User: The target is a MoaD/ThiS family protein from Legionellaceae.

Target sequence: MEVSVSFPGALNHLSNSFIVNDKIYWKELLSDVLKTKYKYLFEDDLPKDYILLYLNGIKIDTLNYIKLTDKDSLNILSAISGG

Starting nanobody, numbered sequentially along the chain: QVQLVETGGGLVQPGGSLRLSCAASGFTVSQYIMGWARQVPGKGLEWVSYIIVNGGTLYQSSVKGRFTISRDNAKSTVYLQMNSLKPEDTAVYYCARASAYVAQPKGPGGFAYWGQGTQVTVSS

Here is the predicted structure of the unmutated complex.
Amino acid sequence: MEVSVSFPGALNHLSNSFIVNDKIYWKELLSDVLKTKYKYLFEDDLPKDYILLYLNGIKIDTLNYIKLTDKDSLNILSAISGG
Amino acid sequence: QVQLVETGGGLVQPGGSLRLSCAASGFTVSQYIMGWARQVPGKGLEWVSYIIVNGGTLYQSSVKGRFTISRDNAKSTVYLQMNSLKPEDTAVYYCARASAYVAQPKGPGGFAYWGQGTQVTVSS
């Protein structure tokens, strides 16, 4: 399956479409892509206070226990705007 | 030791067909995302197709409907059937394997293991 993720700010260079196997959770994908930078967006698998998650255009509060679905689009935004 | 060896390239006229084979060794081919990429003269490297563990496939828009990726797990082989070939398909074709089982970034830069390539030339 294929999914897409957009990352905010300095992490935007990691934004891409990803080819993934079945039965993968969003946490697994993001941990693999972000590696040590995972801590900049998440604390204990919850988004930091200034981080907004939109899955397929719908705001969500957590990615915990959410499996990937084909053609999912995750937009990760920062509420901290410098302008 | 991971090895990928492509065969089946050659010279073919526009509208013709070729079938590329990728003999894989040192790993279980059905446990990894596999793909084909090509080095087009003057344009650099681009992805062509992926096949995932459950057998699902993806294609670049320029080859969709003309090319078919498949695999034979018993023979440890990945195939690319190329039909309705065009001069624009002229390239060195590479078989490739993903670095991890979780995710492969879409595009040519995400593969970890590559074959040595096979030349496909489409010319009258």

Every structure and binding effect discussed here is computed rather than measured.

How does p.Ala103Tyr/p.Lys106Pro fare against the starting nanobody as the reference?

Reply: It underperforms in silico. The binder's CDR3 gains a bulky ring and trades a positive charge for a rigid proline. Neither version is placed reliably on the target, so contacts cannot explain the result.

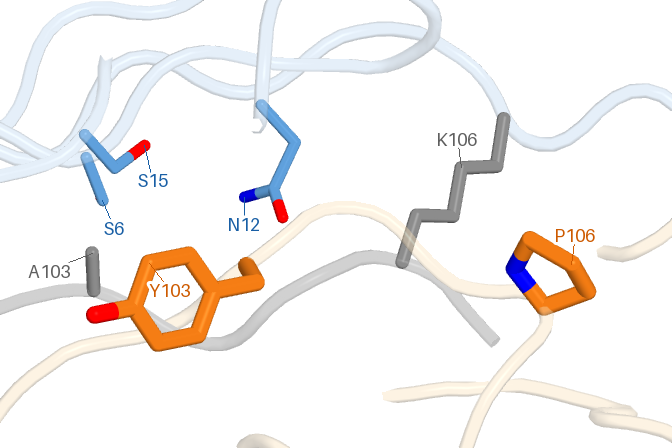
Binder changes p.Ala103Tyr/p.Lys106Pro near target Ser6, Asn12 and Ser15, with the reference overlaid on the candidate's pose (old side chains gray, new orange, target residues blue). In every panel, a dashed line is a polar contact in that particular model; the text counts only contacts that most of the models share.

User: What about p.Val53Leu/p.Pro105Leu?

Reply: Predicted binding is reduced. This candidate lengthens a hydrophobic side chain in CDR2 and removes a backbone constraint in CDR3, but its position on the target remains uncertain.

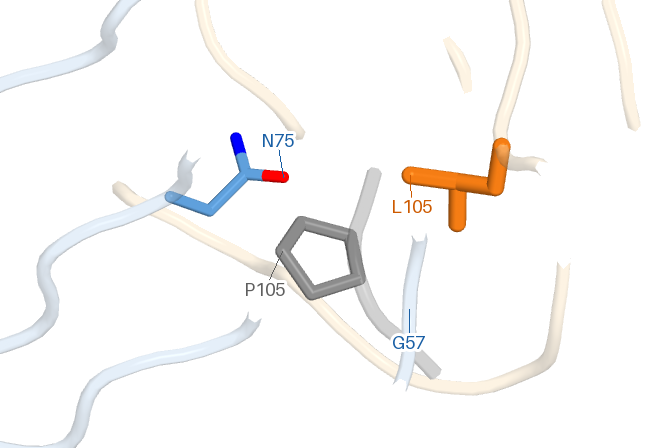
Change p.Pro105Leu near target Gly57 and Asn75, with the reference overlaid on the candidate's pose.

User: And p.Val53Ser?

Reply: It is predicted to be harmful here. A small hydroxyl side chain replaces a branched hydrophobic one in CDR2, with no dependable interface to show why that matters.

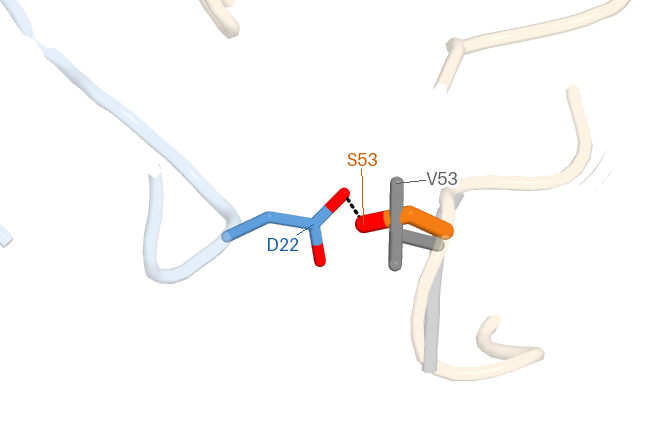
Change p.Val53Ser near target Asp22, with the reference superimposed.

User: What does p.Asn54Ser/p.Lys106Pro do?

Reply: The pair is predicted to destabilize the complex. It shortens a polar CDR2 side chain and restricts the CDR3 backbone. The docking is unresolved, and this comparison cannot separate the two effects.

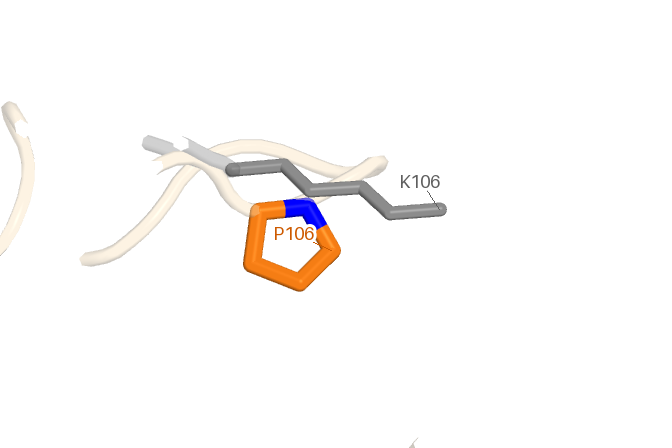
Change p.Lys106Pro, with the reference superimposed and no target residue close enough to draw.

User: How about p.Ala103Arg/p.Pro105Ile?

Reply: This candidate underperforms in silico. CDR3 takes on a long cationic side chain and a branched hydrophobic one without settling into a credible binding mode.

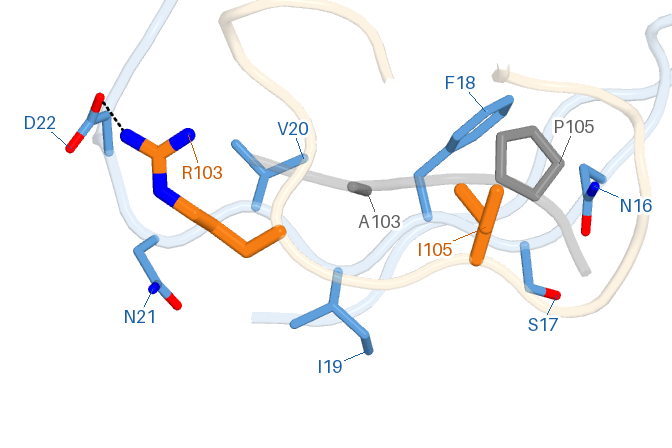
Changes p.Ala103Arg/p.Pro105Ile beside target Asn16 through Asp22, with the reference superimposed.

User: What happens with p.Tyr101Pro?

Reply: Predicted binding is essentially unchanged, so the reference stays. The aromatic ring at this CDR3 position may be dispensable, though the uncertain placement of both versions makes that tentative.

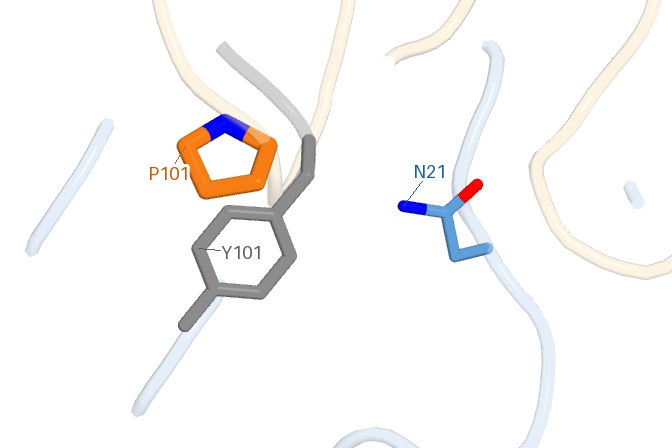
Change p.Tyr101Pro near target Asn21.

User: And p.Asn54Lys/p.Gln104Tyr?

Reply: Together they are predicted to be harmful. They add a positive charge to CDR2 and an aromatic ring to CDR3, but neither can be assigned a trustworthy partner on the target.

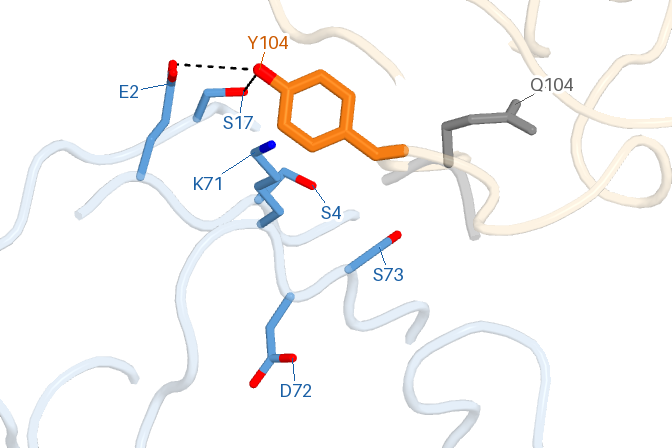
Change p.Gln104Tyr near target Glu2, Ser4, Ser17, Lys71, Asp72 and Ser73, with the reference superimposed.

User: How does p.Leu58Gly compare?

Reply: It reduces predicted binding. Glycine removes a hydrophobic CDR2 side chain and loosens the backbone. Either could matter, but the modelled complex is too uncertain to tell.

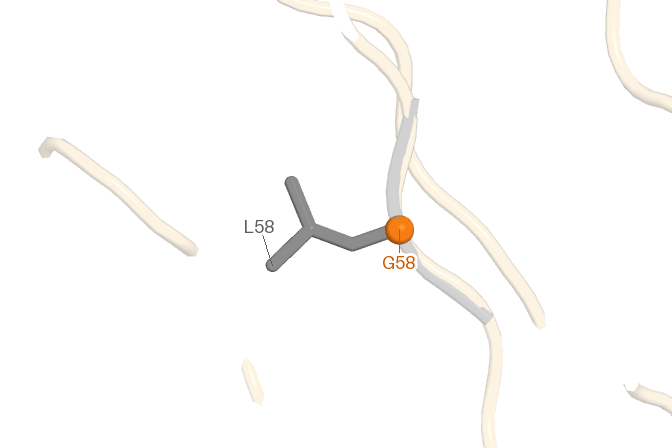
Change p.Leu58Gly, with the reference superimposed and no target residue within drawing range.

User: What about p.Ile33Gln/p.Pro105Tyr?

Reply: The combination is predicted to destabilize the complex. CDR1 becomes more polar and CDR3 exchanges proline for a large aromatic residue, again without reliable contacts to interpret.

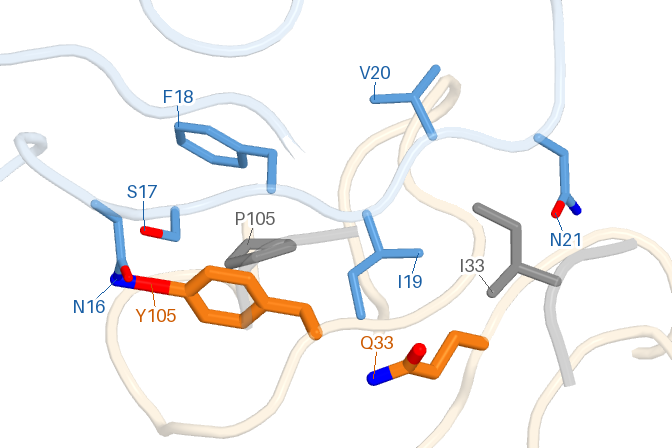
Changes p.Ile33Gln/p.Pro105Tyr beside target Asn16 through Asn21.

User: And p.Ile33Trp/p.Leu58Phe?

Reply: It underperforms in silico, leaving the starting nanobody as the reference. Aliphatic side chains in CDR1 and CDR2 become larger aromatics, and the binding geometry stays undetermined.

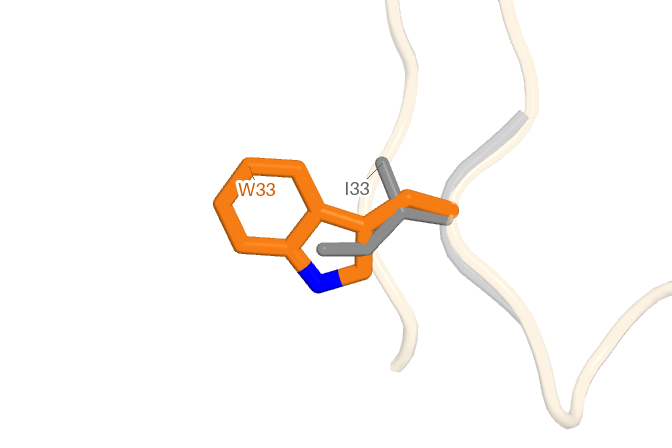
Change p.Ile33Trp, with the reference superimposed and no target residue near enough to show.

User: What does p.Asn54Ser do alone?

Reply: It is predicted to be helpful, and this candidate becomes the reference. Whereas Asn54 has no dependable placement, Ser54 in CDR2 rests against target Asp22 and hydrogen-bonds to it. A short hydroxyl side chain is a natural partner for that loop carboxylate. Since the same change fares worse alongside p.Lys106Pro, the proline substitution appears to be the liability in that pair.

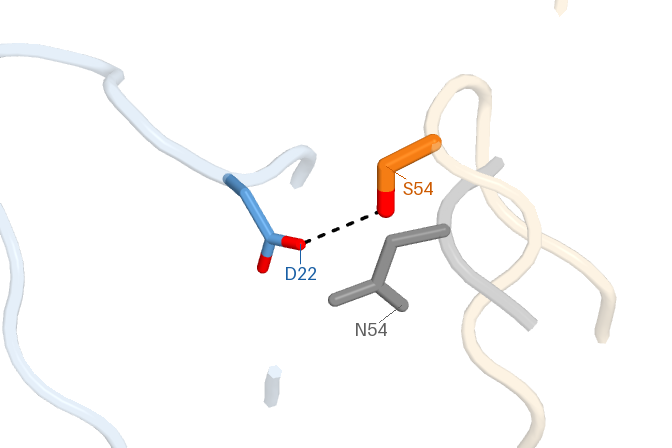
Change p.Asn54Ser beside target Asp22.

User: From there, how does p.Val53Ser/p.Ala100Ser fare?

Reply: Predicted binding is improved, and both changes carry forward. Binder Ser53 keeps valine's backbone-mediated hydrogen bond to target Asn21 and replaces its packing with further hydrogen bonding. In CDR3, Ser100 hydrogen-bonds to Asp32 on a target helix, where alanine has no consistent contact.

Nearby, binder Ser54 trades packing for a backbone-mediated bond to target Asp22, binder Ala103 settles against target Val20, and binder Ile52 loosens its contact with target Asn21. Small hydroxyls seem to suit these polar partners, but neither change can take the credit alone. Because p.Val53Ser underperforms in the starting nanobody, any benefit from it probably depends on the other serines.

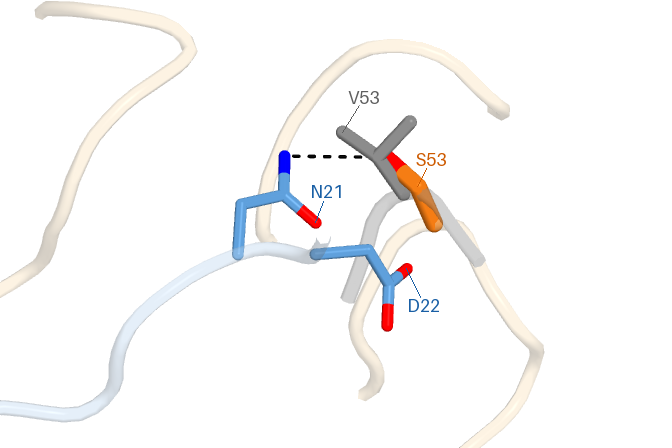
Change p.Val53Ser beside target Asn21 and Asp22.

User: What about p.Leu58Asp/p.Ala103Ile?

Reply: It is predicted to destabilize the complex severely and is dropped. In the reference, binder Leu58 and Ala103 lie against target Ile19 and Val20, respectively, while the candidate has no reliable docking at all. A carboxylate may be poorly tolerated beside that hydrophobic stretch of strand, and isoleucine may crowd a space that fits alanine.

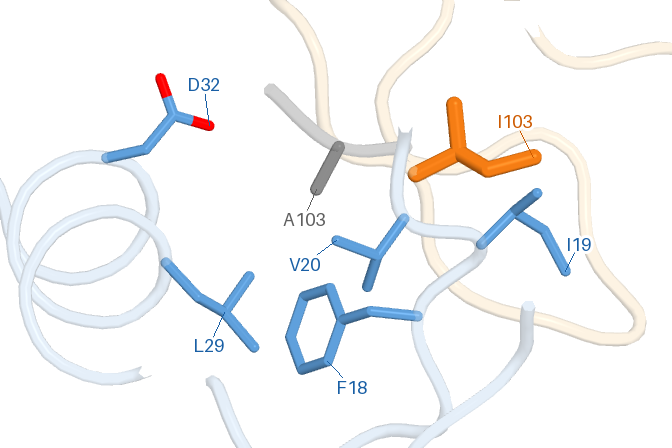
Change p.Ala103Ile near target Phe18, Ile19, Val20, Leu29 and Asp32, with the candidate overlaid on the reference's pose.

User: And p.Ile52Thr/p.Lys106Arg?

Reply: Predicted binding is greatly reduced, so the reference stands. Binder Lys106 lies along target Glu2, Ser17 and Ile19, forming a salt bridge with Glu2 and backbone-mediated bonds to Asn16 and Ser17. Arginine retains the salt bridge and the Ser17 interactions but loses the rest, suggesting that charge alone is insufficient.

Binder position 52 only grazes the target as either isoleucine or threonine. Elsewhere, binder Ser54 loses its backbone-mediated bond to target Asp22, and binder Val102 its packing against target Ile24. Either change could be responsible for this wider loosening.

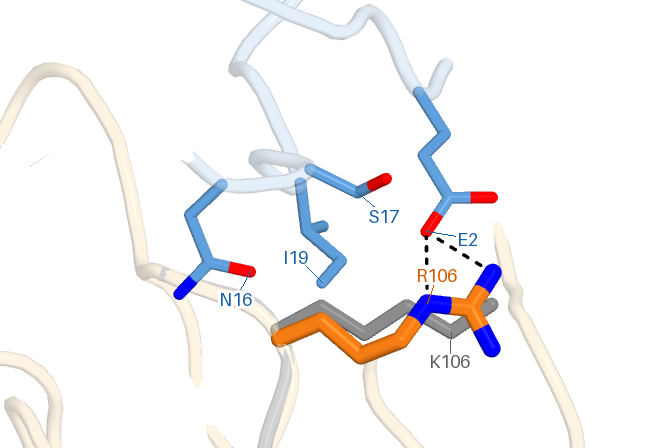
Change p.Lys106Arg among target Glu2, Asn16, Ser17 and Ile19.

User: How does p.Leu58Ile/p.Val102Arg compare?

Reply: It underperforms in silico and is not kept. Binder Ile58 touches target Ile19 as leucine does. Binder Arg102 preserves valine's main-chain pairing with target Asn21 and contact with Ile24, reaches Glu28, and replaces packing against Asp32 with a salt bridge. However, binder Ser54 loses its backbone-mediated bond to target Asp22. Accommodating the long side chain may disturb the fit more than the charge pair repays, though p.Leu58Ile could also contribute.

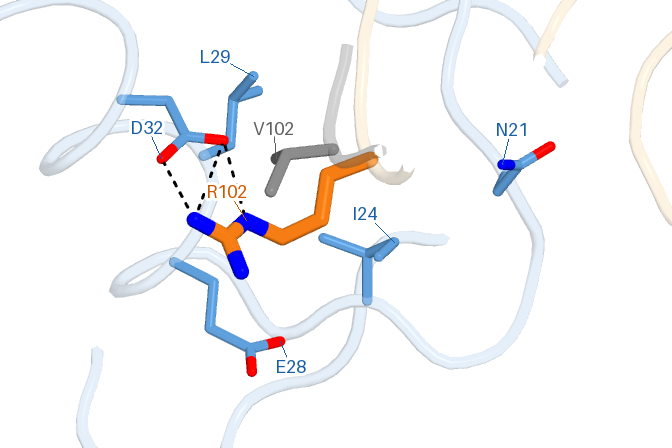
Change p.Val102Arg among target Asn21, Ile24, Glu28, Leu29 and Asp32.

User: What happens with p.Tyr32Ile/p.Ser100Asn?

Reply: The pair is predicted to be harmless, with no clear gain, so the reference stays. Binder position 32 in CDR1 merely brushes target Asn21 either way. Binder Asn100 hydrogen-bonds to target Asp32 just as serine does, suggesting that either small polar residue can serve.

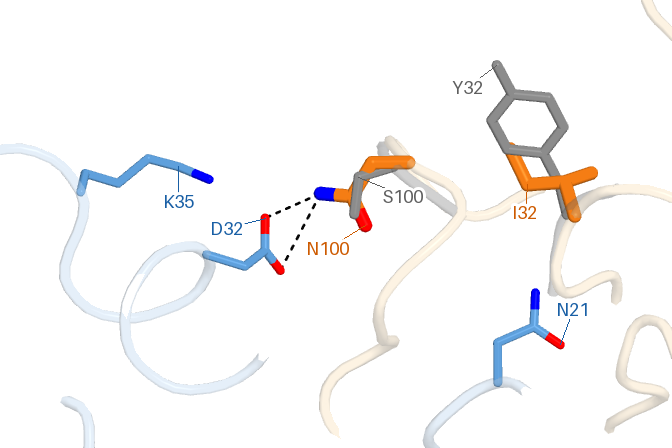
Changes p.Tyr32Ile/p.Ser100Asn near target Asn21, Asp32 and Lys35.

User: And p.Tyr101Thr/p.Gln104Val?

Reply: This candidate outperforms the reference in silico and replaces it. Binder Thr101 maintains tyrosine's backbone-mediated bond to target Asn21. Binder Val104 keeps glutamine's main-chain pairing with target Ile19 and adds packing against it. Both new residues are beta-branched, which may favor an extended CDR3 alongside the target strand, but their individual contributions are not isolated.

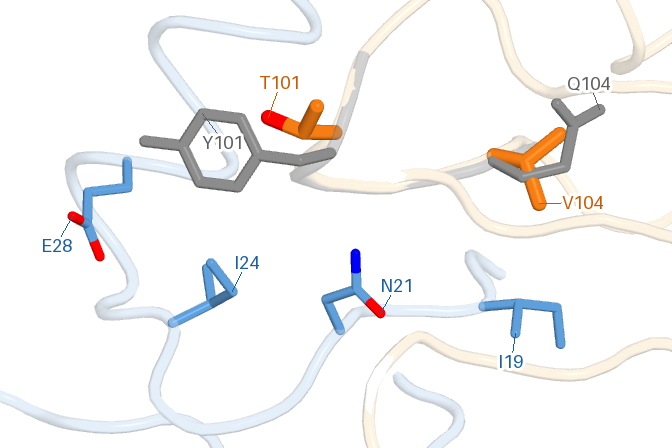
Changes p.Tyr101Thr/p.Gln104Val near target Ile19, Asn21, Ile24 and Glu28.

User: Which candidate is best overall, and what does this target want from a binder?

Reply: The best carries p.Val53Ser/p.Asn54Ser/p.Ala100Ser/p.Tyr101Thr/p.Gln104Val. It far outperforms the starting nanobody in silico and has a confidently modelled interface.

Its sequence: QVQLVETGGGLVQPGGSLRLSCAASGFTVSQYIMGWARQVPGKGLEWVSYIISSGGTLYQSSVKGRFTISRDNAKSTVYLQMNSLKPEDTAVYYCARASSTVAVPKGPGGFAYWGQGTQVTVSS

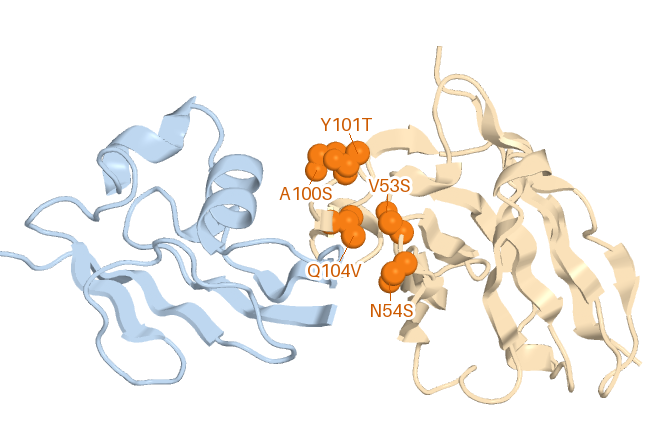
The whole complex, with the target pale blue, the binder pale orange and side chains that differ from the start as orange spheres.

The predictions favor a CDR3 that runs along target Ser17 through Asn21, pairing backbones through binder Val102, Val104 and Lys106. Compact nonpolar side chains fill out this stretch: binder Val102, Ala103, Val104 and Pro105 meet target Ile24, Val20, Ile19 and Phe18, respectively. Lysine at binder position 106 combines packing with a salt bridge to target Glu2, while binder Ile33 and Tyr50 add hydrophobic cover for target Ile19.

Around that core, they favor small polar side chains at binder positions 53, 54 and 100, hydrogen-bonding to target Asn21, Asp22 and Asp32. Binder positions 32 and 101 appear not to need aromatic rings.

They disfavor proline at binder position 106 and glycine at 58. With less certainty, because the evidence comes from paired changes, they also argue against bulk at 103, aspartate at 58, arginine at 102 or 106, and replacing binder Ile33, Ile52 or Pro105.